# Substitutions in an antibody Fv against a PqqA binding protein

The target was the PqqA binding protein from Hyphomicrobiales.

Target sequence: MSGEAPPLSPAVVPRLPRGVRFSRDEARGRFVLLAPERILEPDEIAVEILRRIDGEATLGEIVDQLARDFAAPREEVAADVEEFLRGLNEKGMIEL

Starting Fv, with the heavy chain (HC) and light chain (LC) each numbered sequentially: VH: QVQLQESGPGLVKPSQTLSLTCTVSAYDDDYYYEWNWIRQHPGKGLEWIGYIDDEENTEYNPSLKSRVTISRDTSKNQFSLKLSSVTAADTAVYYCARQHGNGKFSSWGQGTTLTVSS VL: DIQMTQSPSSLSASVGDRVTITCRASQNIYFDLAWYQQKPGKVPKPLIYSADILASGVPSRFSGSGSGTDFTLTISSLQPEDVATYFCHQSYSYPYTFGAGTKLELK

Predicted structure:
Amino acid sequence: MSGEAPPLSPAVVPRLPRGVRFSRDEARGRFVLLAPERILEPDEIAVEILRRIDGEATLGEIVDQLARDFAAPREEVAADVEEFLRGLNEKGMIEL
Amino acid sequence: QVQLQESGPGLVKPSQTLSLTCTVSAYDDDYYYEWNWIRQHPGKGLEWIGYIDDEENTEYNPSLKSRVTISRDTSKNQFSLKLSSVTAADTAVYYCARQHGNGKFSSWGQGTTLTVSS
Amino acid sequence: DIQMTQSPSSLSASVGDRVTITCRASQNIYFDLAWYQQKPGKVPKPLIYSADILASGVPSRFSGSGSGTDFTLTISSLQPEDVATYFCHQSYSYPYTFGAGTKLELK
């Protein structure tokens, strides 16, 4: 790997870059993440993370909301969200 | 934070074309947005008119589609509404609003009142 | 067009009351529902988006629930500053449509 990503600050504001859209597939009533060269179908957990990405909420706020709404340990939620966001960032599908 | 401001005439005569402009403090090329026109009739609810997005795709309310054009002037950080053949039924407060892909209208202009009167 | 039916059309409540406002979509809109607050002479302000996500800066006494066709906005303990008209809005299908609004007043 050509370098390590720094730890994500809870103050970072995740954003979908231009050309990337989180959208519904009207025919099937489920969500897709669309990019110029690929389409990803996020699983149920990924959908819940992506629903909260609005270019205004911080990572800390997203994690707080998810931990509360799913009654899950905050530390585990933070780790899962960060892993998901880094994976998308490596694919050029989110800005951190 | 983005700021939106409507400008246009306050009074228009029947059968004329309403032309409104929304000035945006800065377009954000890093995120996809839909730039909407919404109106609110006196004492009534909100009616979506249509949008133009950052790729200049448009969608219009079918009830207005034959009379509506929404366009963008990238050199001036503006998008505009033209509504032709206005009648008294078009009297309303007109808002421009930025919409996120999650459906949220996060930023609204202050609104501009249009009165259609002979 | 997807019709958004709000209930009640108006409502009076006392400070501290739990208030619920409902919105019903004429067809499945999944989670594509938002709630807005509009005070007299002011622009609408987002409260809830994606059915149950609290917008930034909105007090935690506000919450949203529901999916599909039936949605609820709840104010857990009404405050005087919550006097306003509340609108729901669907962004699932064109044309985007709003509910007719619920006017909330203090007793």

Every binding outcome below was computed by scoring a predicted structure, and nothing was measured.

## CDR-H1, CDR-H3 and the light-chain loops

The mutant HC Y31D + LC Y30D was predicted to leave binding essentially unchanged from the starting design. HC Tyr31 had rested against target Arg15 and Leu16, and aspartate kept only the Arg15 contact. LC Tyr30 had no consistent partner, whereas LC Asp30 lay against target Arg24, close to the like charge of target Glu26. Attraction and repulsion may have offset each other there. The starting sequence remained the working design.

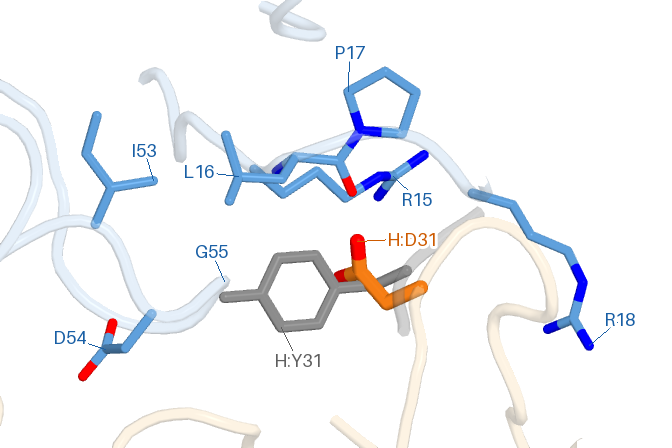
HC Y31D near target Arg15, Leu16 and Arg18, with the old side chain in gray, the new one in orange and target residues in blue. Only one of the repeated predictions is pictured each time, with dashes for its possible hydrogen bonds; the discussion ignores those that don't recur across predictions.

HC Y31D alone was also comparable to the working design by the score. The aspartate only grazed target Leu16, so the packing of the tyrosine ring on target Arg15 and Leu16 appeared dispensable in this background. The substitution was not kept.

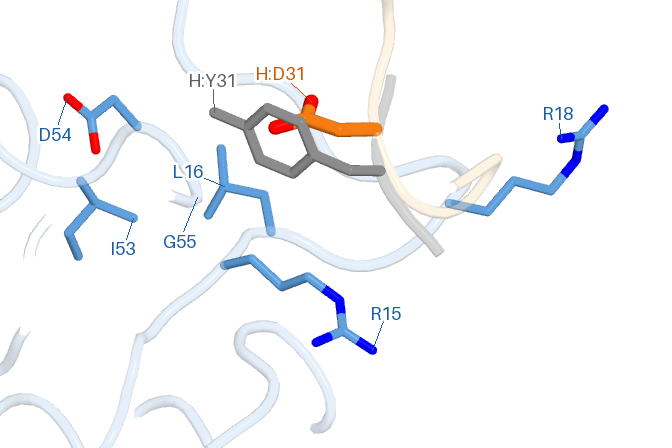
HC Y31D beside target Arg15, Leu16 and Arg18.

For HC K104D + LC S50R, predicted affinity was about the same. The HC charge reversal removed salt bridges to target Asp54 and Glu56. LC Arg50, like the serine before it, hydrogen-bonded with target Arg51, and it also lay along target Arg51 and Arg52 and paired with target Asp54. The pose shifted: HC Tyr32 gained contacts with target Leu16 and Val20, while LC Asp52 and Ile53 lost theirs with target Arg51. Gains and losses seemed to balance, and the pair was set aside.

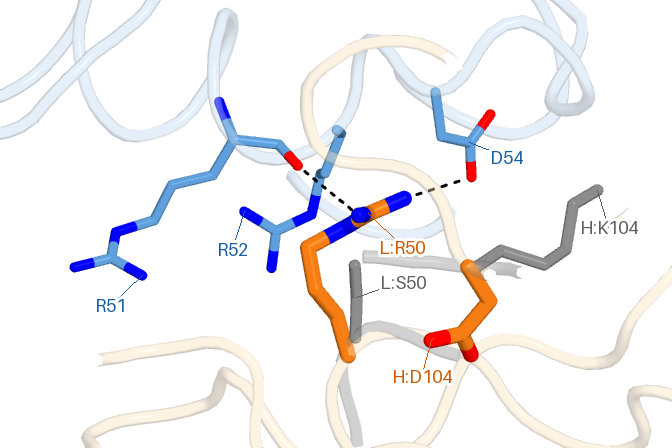
LC S50R + HC K104D with target Arg51, Arg52 and Asp54, the previous binder superposed on the new pose.

HC K104R was predicted to impair binding and was discarded. Arginine preserved the positive charge with which lysine had engaged target Asp54 and Glu56, but the mutant could not be placed reliably on the target, so its contacts offered no explanation.

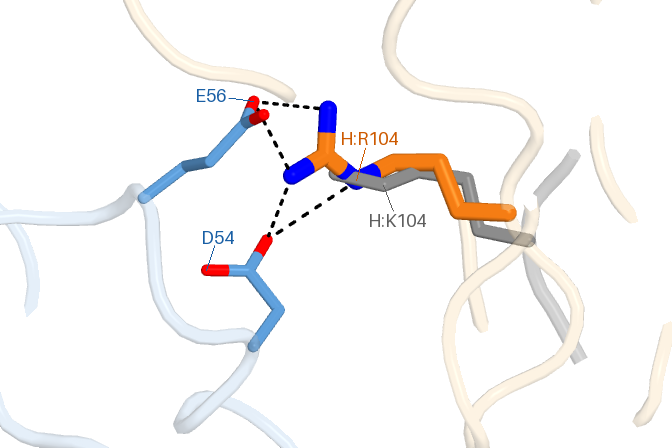
HC K104R next to target Asp54 and Glu56.

HC D30E + LC I53Q was inferior by the score and was also dropped. HC Asp30 had shared a main-chain hydrogen bond with target Arg18 while lying near target Glu95, and LC Ile53 had leaned on target Arg51 and Arg52. A longer acid could have increased repulsion, or a polar glutamine could have packed less well on the arginines. Both ideas remained speculative, because the modelled orientation was uncertain and neither substitution was tested alone.

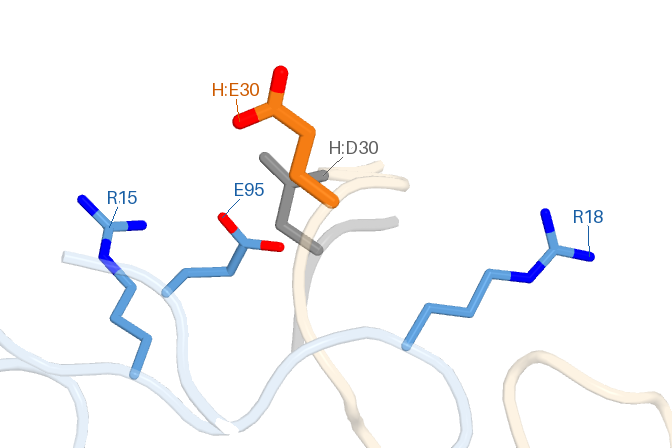
HC D30E among target Arg15, Arg18 and Glu95.

With HC D29E, predicted affinity hardly moved. The salt bridge from HC Asp29 to target Arg18 gave way to a backbone hydrogen bond, and HC Asp54 paired with that arginine instead. The arginine thus still had an acidic partner, which may explain the even result. HC Asp29 was retained.

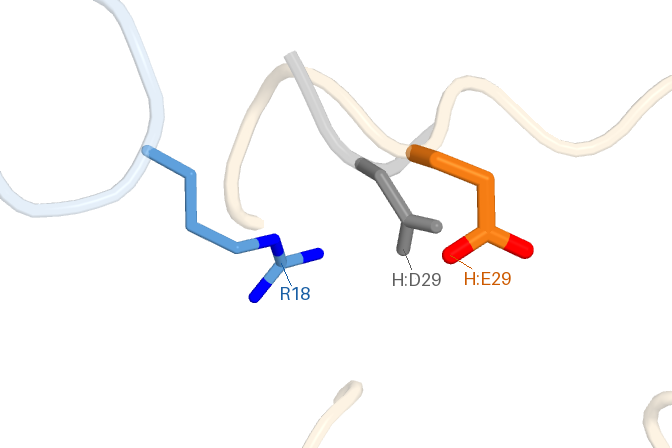
HC D29E alongside target Arg18.

LC D32E was predicted to destabilize the complex. LC Asp32 had formed a salt bridge with target Arg24, and glutamate offered the same charge on a side chain one methylene longer. The extra length may have fitted poorly, but no dependable binding geometry emerged to confirm this. The working design was still the starting sequence.

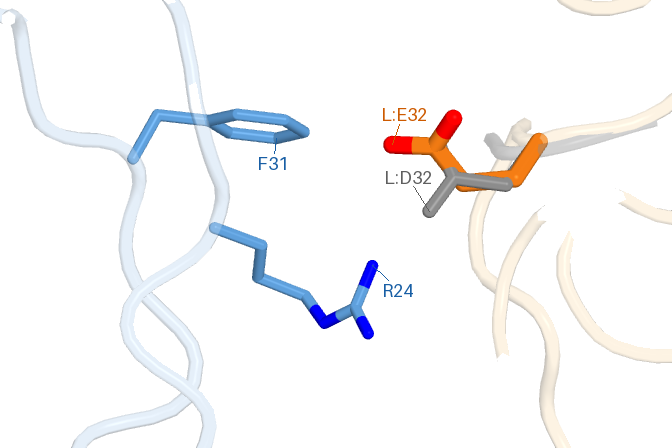
LC D32E with target Arg24 and Phe31.

## CDR-H1, CDR-L2 and neighbouring positions

HC Y32N + LC A55K was predicted to improve binding and became the working design. HC Tyr32 had lain against target Arg21 and hydrogen-bonded to it. HC Asn32 instead settled against target Leu16, shared a main-chain hydrogen bond with it and bonded to the backbone of target Val20. A short amide, able both to donate and to accept hydrogen bonds, is well suited to exposed loop backbone.

HC His100 also gained contacts with target Arg15, Leu16 and Gly55. LC Lys55, replacing an alanine with no regular partner, took over the salt bridge to target Glu56 from HC Lys104. Either substitution, or both, could have produced the gain.

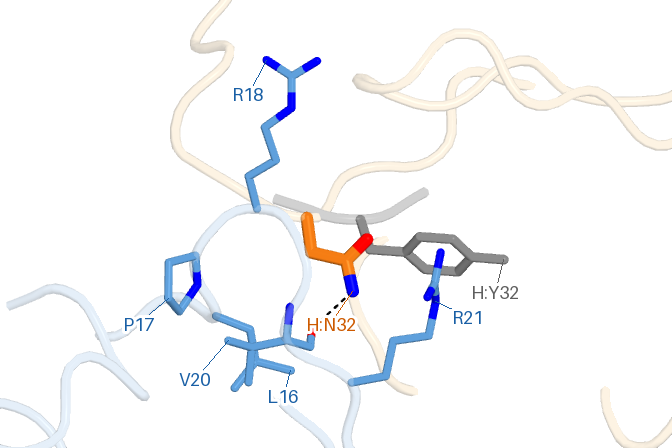
HC Y32N along target Leu16, Pro17, Arg18, Val20 and Arg21.

LC L54A made no appreciable difference to the score and was not adopted. Leucine and alanine both merely brushed target Gln65, suggesting that this side chain contributed little to the interface.

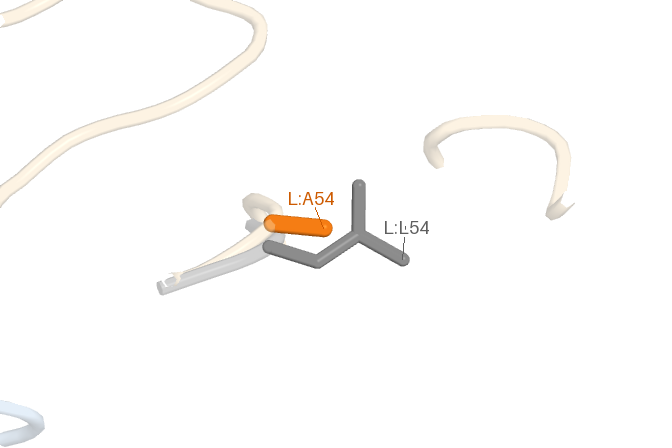
LC L54A, with no target residue near enough to be shown.

Predicted affinity was likewise unchanged for LC Y30D. In the current working design, LC Tyr30 lay against target Arg24, and aspartate reduced this to a glancing contact. The opposite charges formed no salt bridge, and the tyrosine stayed.

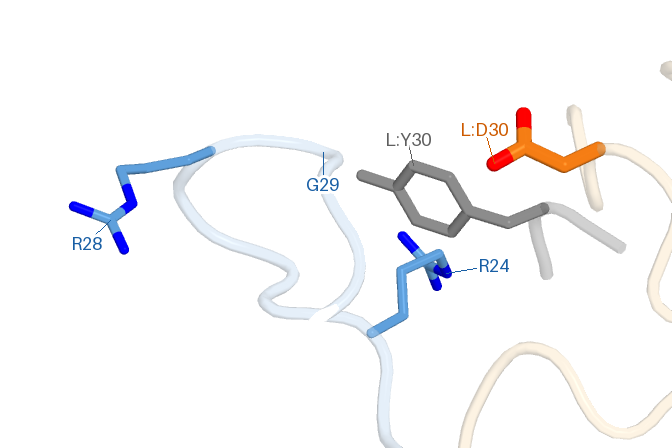
LC Y30D near target Arg24, Arg28 and Gly29.

HC H100G + LC Y30D was predicted neither to stabilize nor to destabilize the complex. HC His100 had contacted target Arg15, Leu16, Asp54 and Gly55, whereas glycine only skimmed target Asp54 and Glu56. LC Asp30 touched target Arg24 but sat near the negative charge of target Glu26, and HC Tyr31 and LC Tyr49 lost contacts. However, HC Tyr33 now engaged target Gly55 and HC Asn102 reached target Asp54, so neighbouring residues may have compensated for the missing histidine. Neither substitution was carried forward.

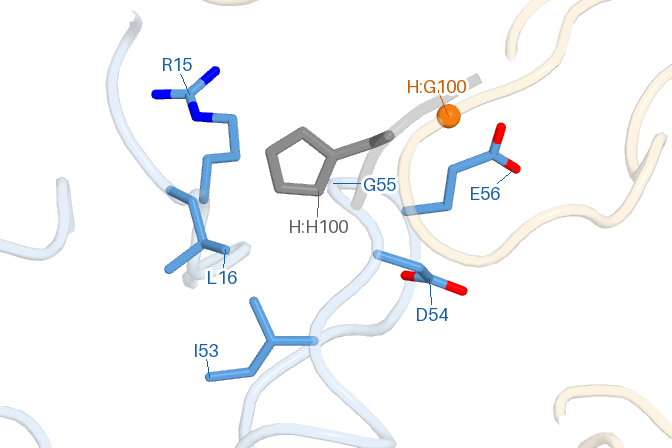
HC H100G with target Arg15, Leu16 and the stretch from Ile53 to Glu56.

HC Y31L was superior by the score and entered the working design. Leucine contacted target Arg15 and Glu95, just as tyrosine had in this background. Next to it, HC Tyr33 moved against target Gly55 and hydrogen-bonded to its backbone, while LC Tyr49 lost a bond to the backbone of target Arg52. A smaller nonpolar side chain may have preserved packing while letting the loop seat better. Aspartate, tested in the starting background, had given no such benefit.

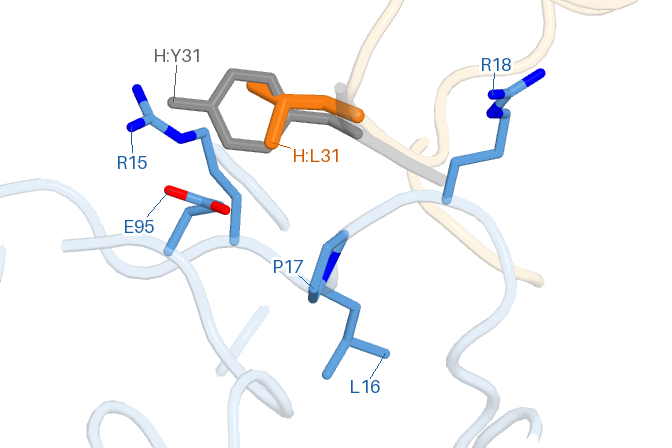
HC Y31L beside target Arg15, Leu16, Arg18 and Glu95.

Predicted affinity was higher with HC E34T, which was also kept. HC Glu34 had paired with target Arg21 in the starting design but by this stage had no stable target contact, and threonine made none either. HC His100 gained a contact with target Ile53, and HC Tyr33 lost its packing on target Gly55. These changes did not clearly explain the result, although removing a charge that had lost its partner may have helped.

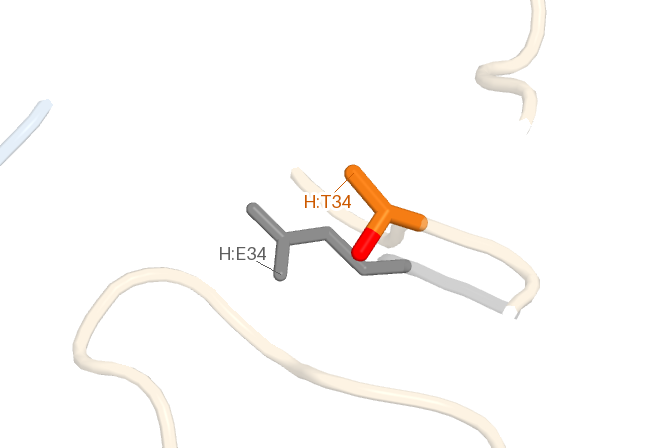
HC E34T, with no target residue within drawing distance.

## The heavy-chain loops and the light-chain flank

HC S107H + LC Y49L scored on a par with the working design and was not retained. HC His107 turned a marginal contact with target Glu56 into packing and a hydrogen bond. In the framework, LC Leu49 still touched target Asp54 but lost the tyrosine's packing and hydrogen bond with target Arg52. Elsewhere, contacts were gained at target Arg18 and lost at target Arg15, Arg51 and Gly55, in what appeared to be an even exchange.

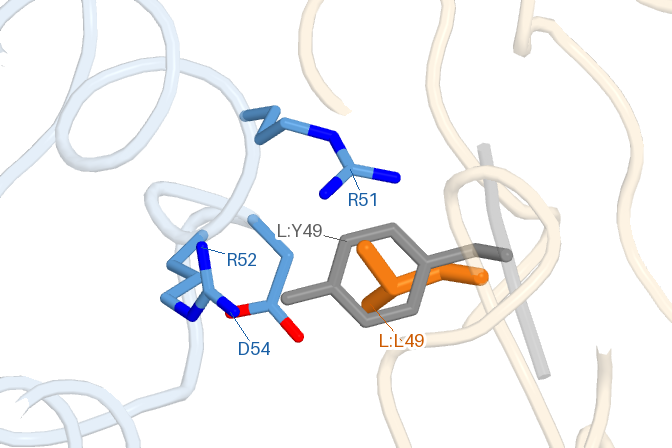
LC Y49L next to target Arg51, Arg52 and Asp54.

HC D30S + HC N32V was predicted to impair binding severely and was rejected. HC Asp30 had held target Arg18 through packing, a salt bridge and a main-chain hydrogen bond, whereas serine bonded to target Glu95 instead. HC Val32 rested on target Arg15 and Pro17, without the asparagine's bonds to the backbone of target Leu16 and Val20. The salt bridge from HC Asp54 to target Arg18 also disappeared, as did contacts of HC Leu31 and LC Ser56. CDR-H1 had probably lost its alignment with the target loop, though the share of each substitution was unresolved.

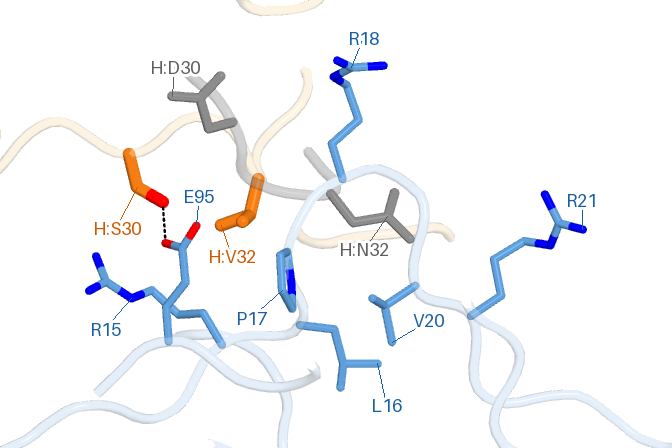
HC D30S + HC N32V with target Arg15 to Arg18, Val20, Arg21 and Glu95.

HC E55L + HC K104P was predicted to stabilize the complex, and both substitutions joined the working design. HC Leu55 lay against target Arg18 as glutamate had, perhaps better matching the aliphatic part of an arginine that already had acidic partners. HC Pro104 made no lasting target contact, but LC Lys55 took up the salt bridge to target Asp54 that HC Lys104 had made. Proline may also have restrained CDR-H3. The two effects could not be separated.

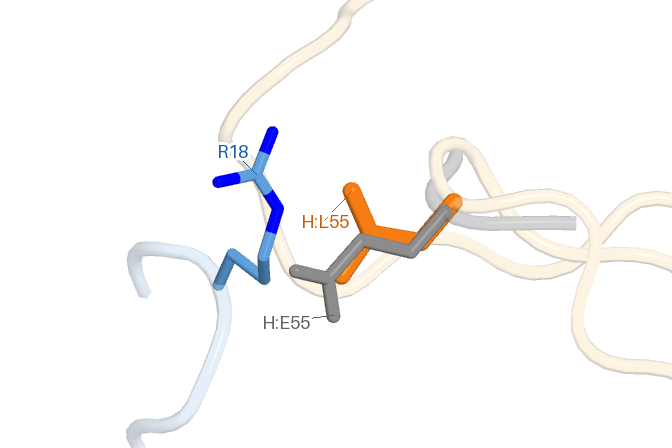
HC E55L beside target Arg18.

For HC N32K + LC Y30E, predicted affinity was much lower, and the working design was left as it was. HC Lys32 retained the packing and main-chain bond with target Leu16 but lost the bond to the backbone of target Val20. LC Glu30 still touched target Arg24, yet placed a negative charge beside target Glu26, where tyrosine had packed. LC Tyr92 lost its packing on that glutamate, and HC His100 its bond to target Gly55. The earlier tolerance of LC Y30D pointed toward HC N32K as the larger cause, but only tentatively, since both the acid and the background differed.

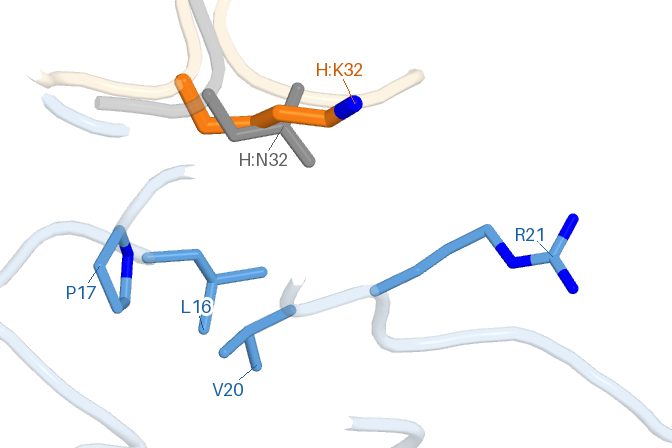
HC N32K near target Leu16, Pro17, Val20 and Arg21.

## The assembled interface

The best design overall carried HC Y31L + Y32N + E34T + E55L + K104P together with LC A55K. It was far superior to the starting design by the score, and its interface was modelled with confidence.

Final sequence: VH: QVQLQESGPGLVKPSQTLSLTCTVSAYDDDLNYTWNWIRQHPGKGLEWIGYIDDLENTEYNPSLKSRVTISRDTSKNQFSLKLSSVTAADTAVYYCARQHGNGPFSSWGQGTTLTVSS VL: DIQMTQSPSSLSASVGDRVTITCRASQNIYFDLAWYQQKPGKVPKPLIYSADILKSGVPSRFSGSGSGTDFTLTISSLQPEDVATYFCHQSYSYPYTFGAGTKLELK

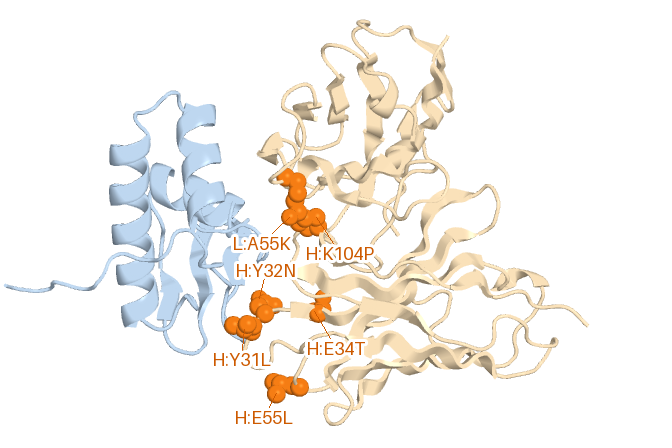
The whole final complex, with the target in pale blue, the binder in pale orange and side chains that differ from the start as orange spheres.

The predictions favored a CDR-H1 that followed the target backbone from Leu16 to Val20. This arrangement used a short amide at HC 32, an aspartate at HC 30 for target Arg18, and a nonpolar leucine at HC 31 against target Arg15 and Glu95. HC Asp54 and Leu55 gave target Arg18 a further countercharge and a packing surface. HC Tyr33 and His100 spanned target Arg15 and Gly55, although the histidine appeared replaceable, and neutral threonine was preferred to an unpaired glutamate at HC 34.

Across the rest of the site, the favored design matched charges: HC Arg98 with target Glu56, LC Lys55 with target Asp54, and LC Asp52 with target Arg51. With these in place, HC 104 needed no positive charge. LC Tyr49 and Ile53 covered the surface around target Arg52, while aromatic LC Tyr30, Phe31 and Tyr92 met the patch formed by target Arg24, Glu26 and Phe31.

The predictions weighed most heavily against the paired mutants that replaced HC Asn32 with valine or lysine. They also disfavored longer side chains of the same charge in HC K104R, LC D32E and, alongside LC I53Q, HC D30E. Simply placing an aspartate near a target arginine, at HC 31 or LC 30, brought no predicted gain.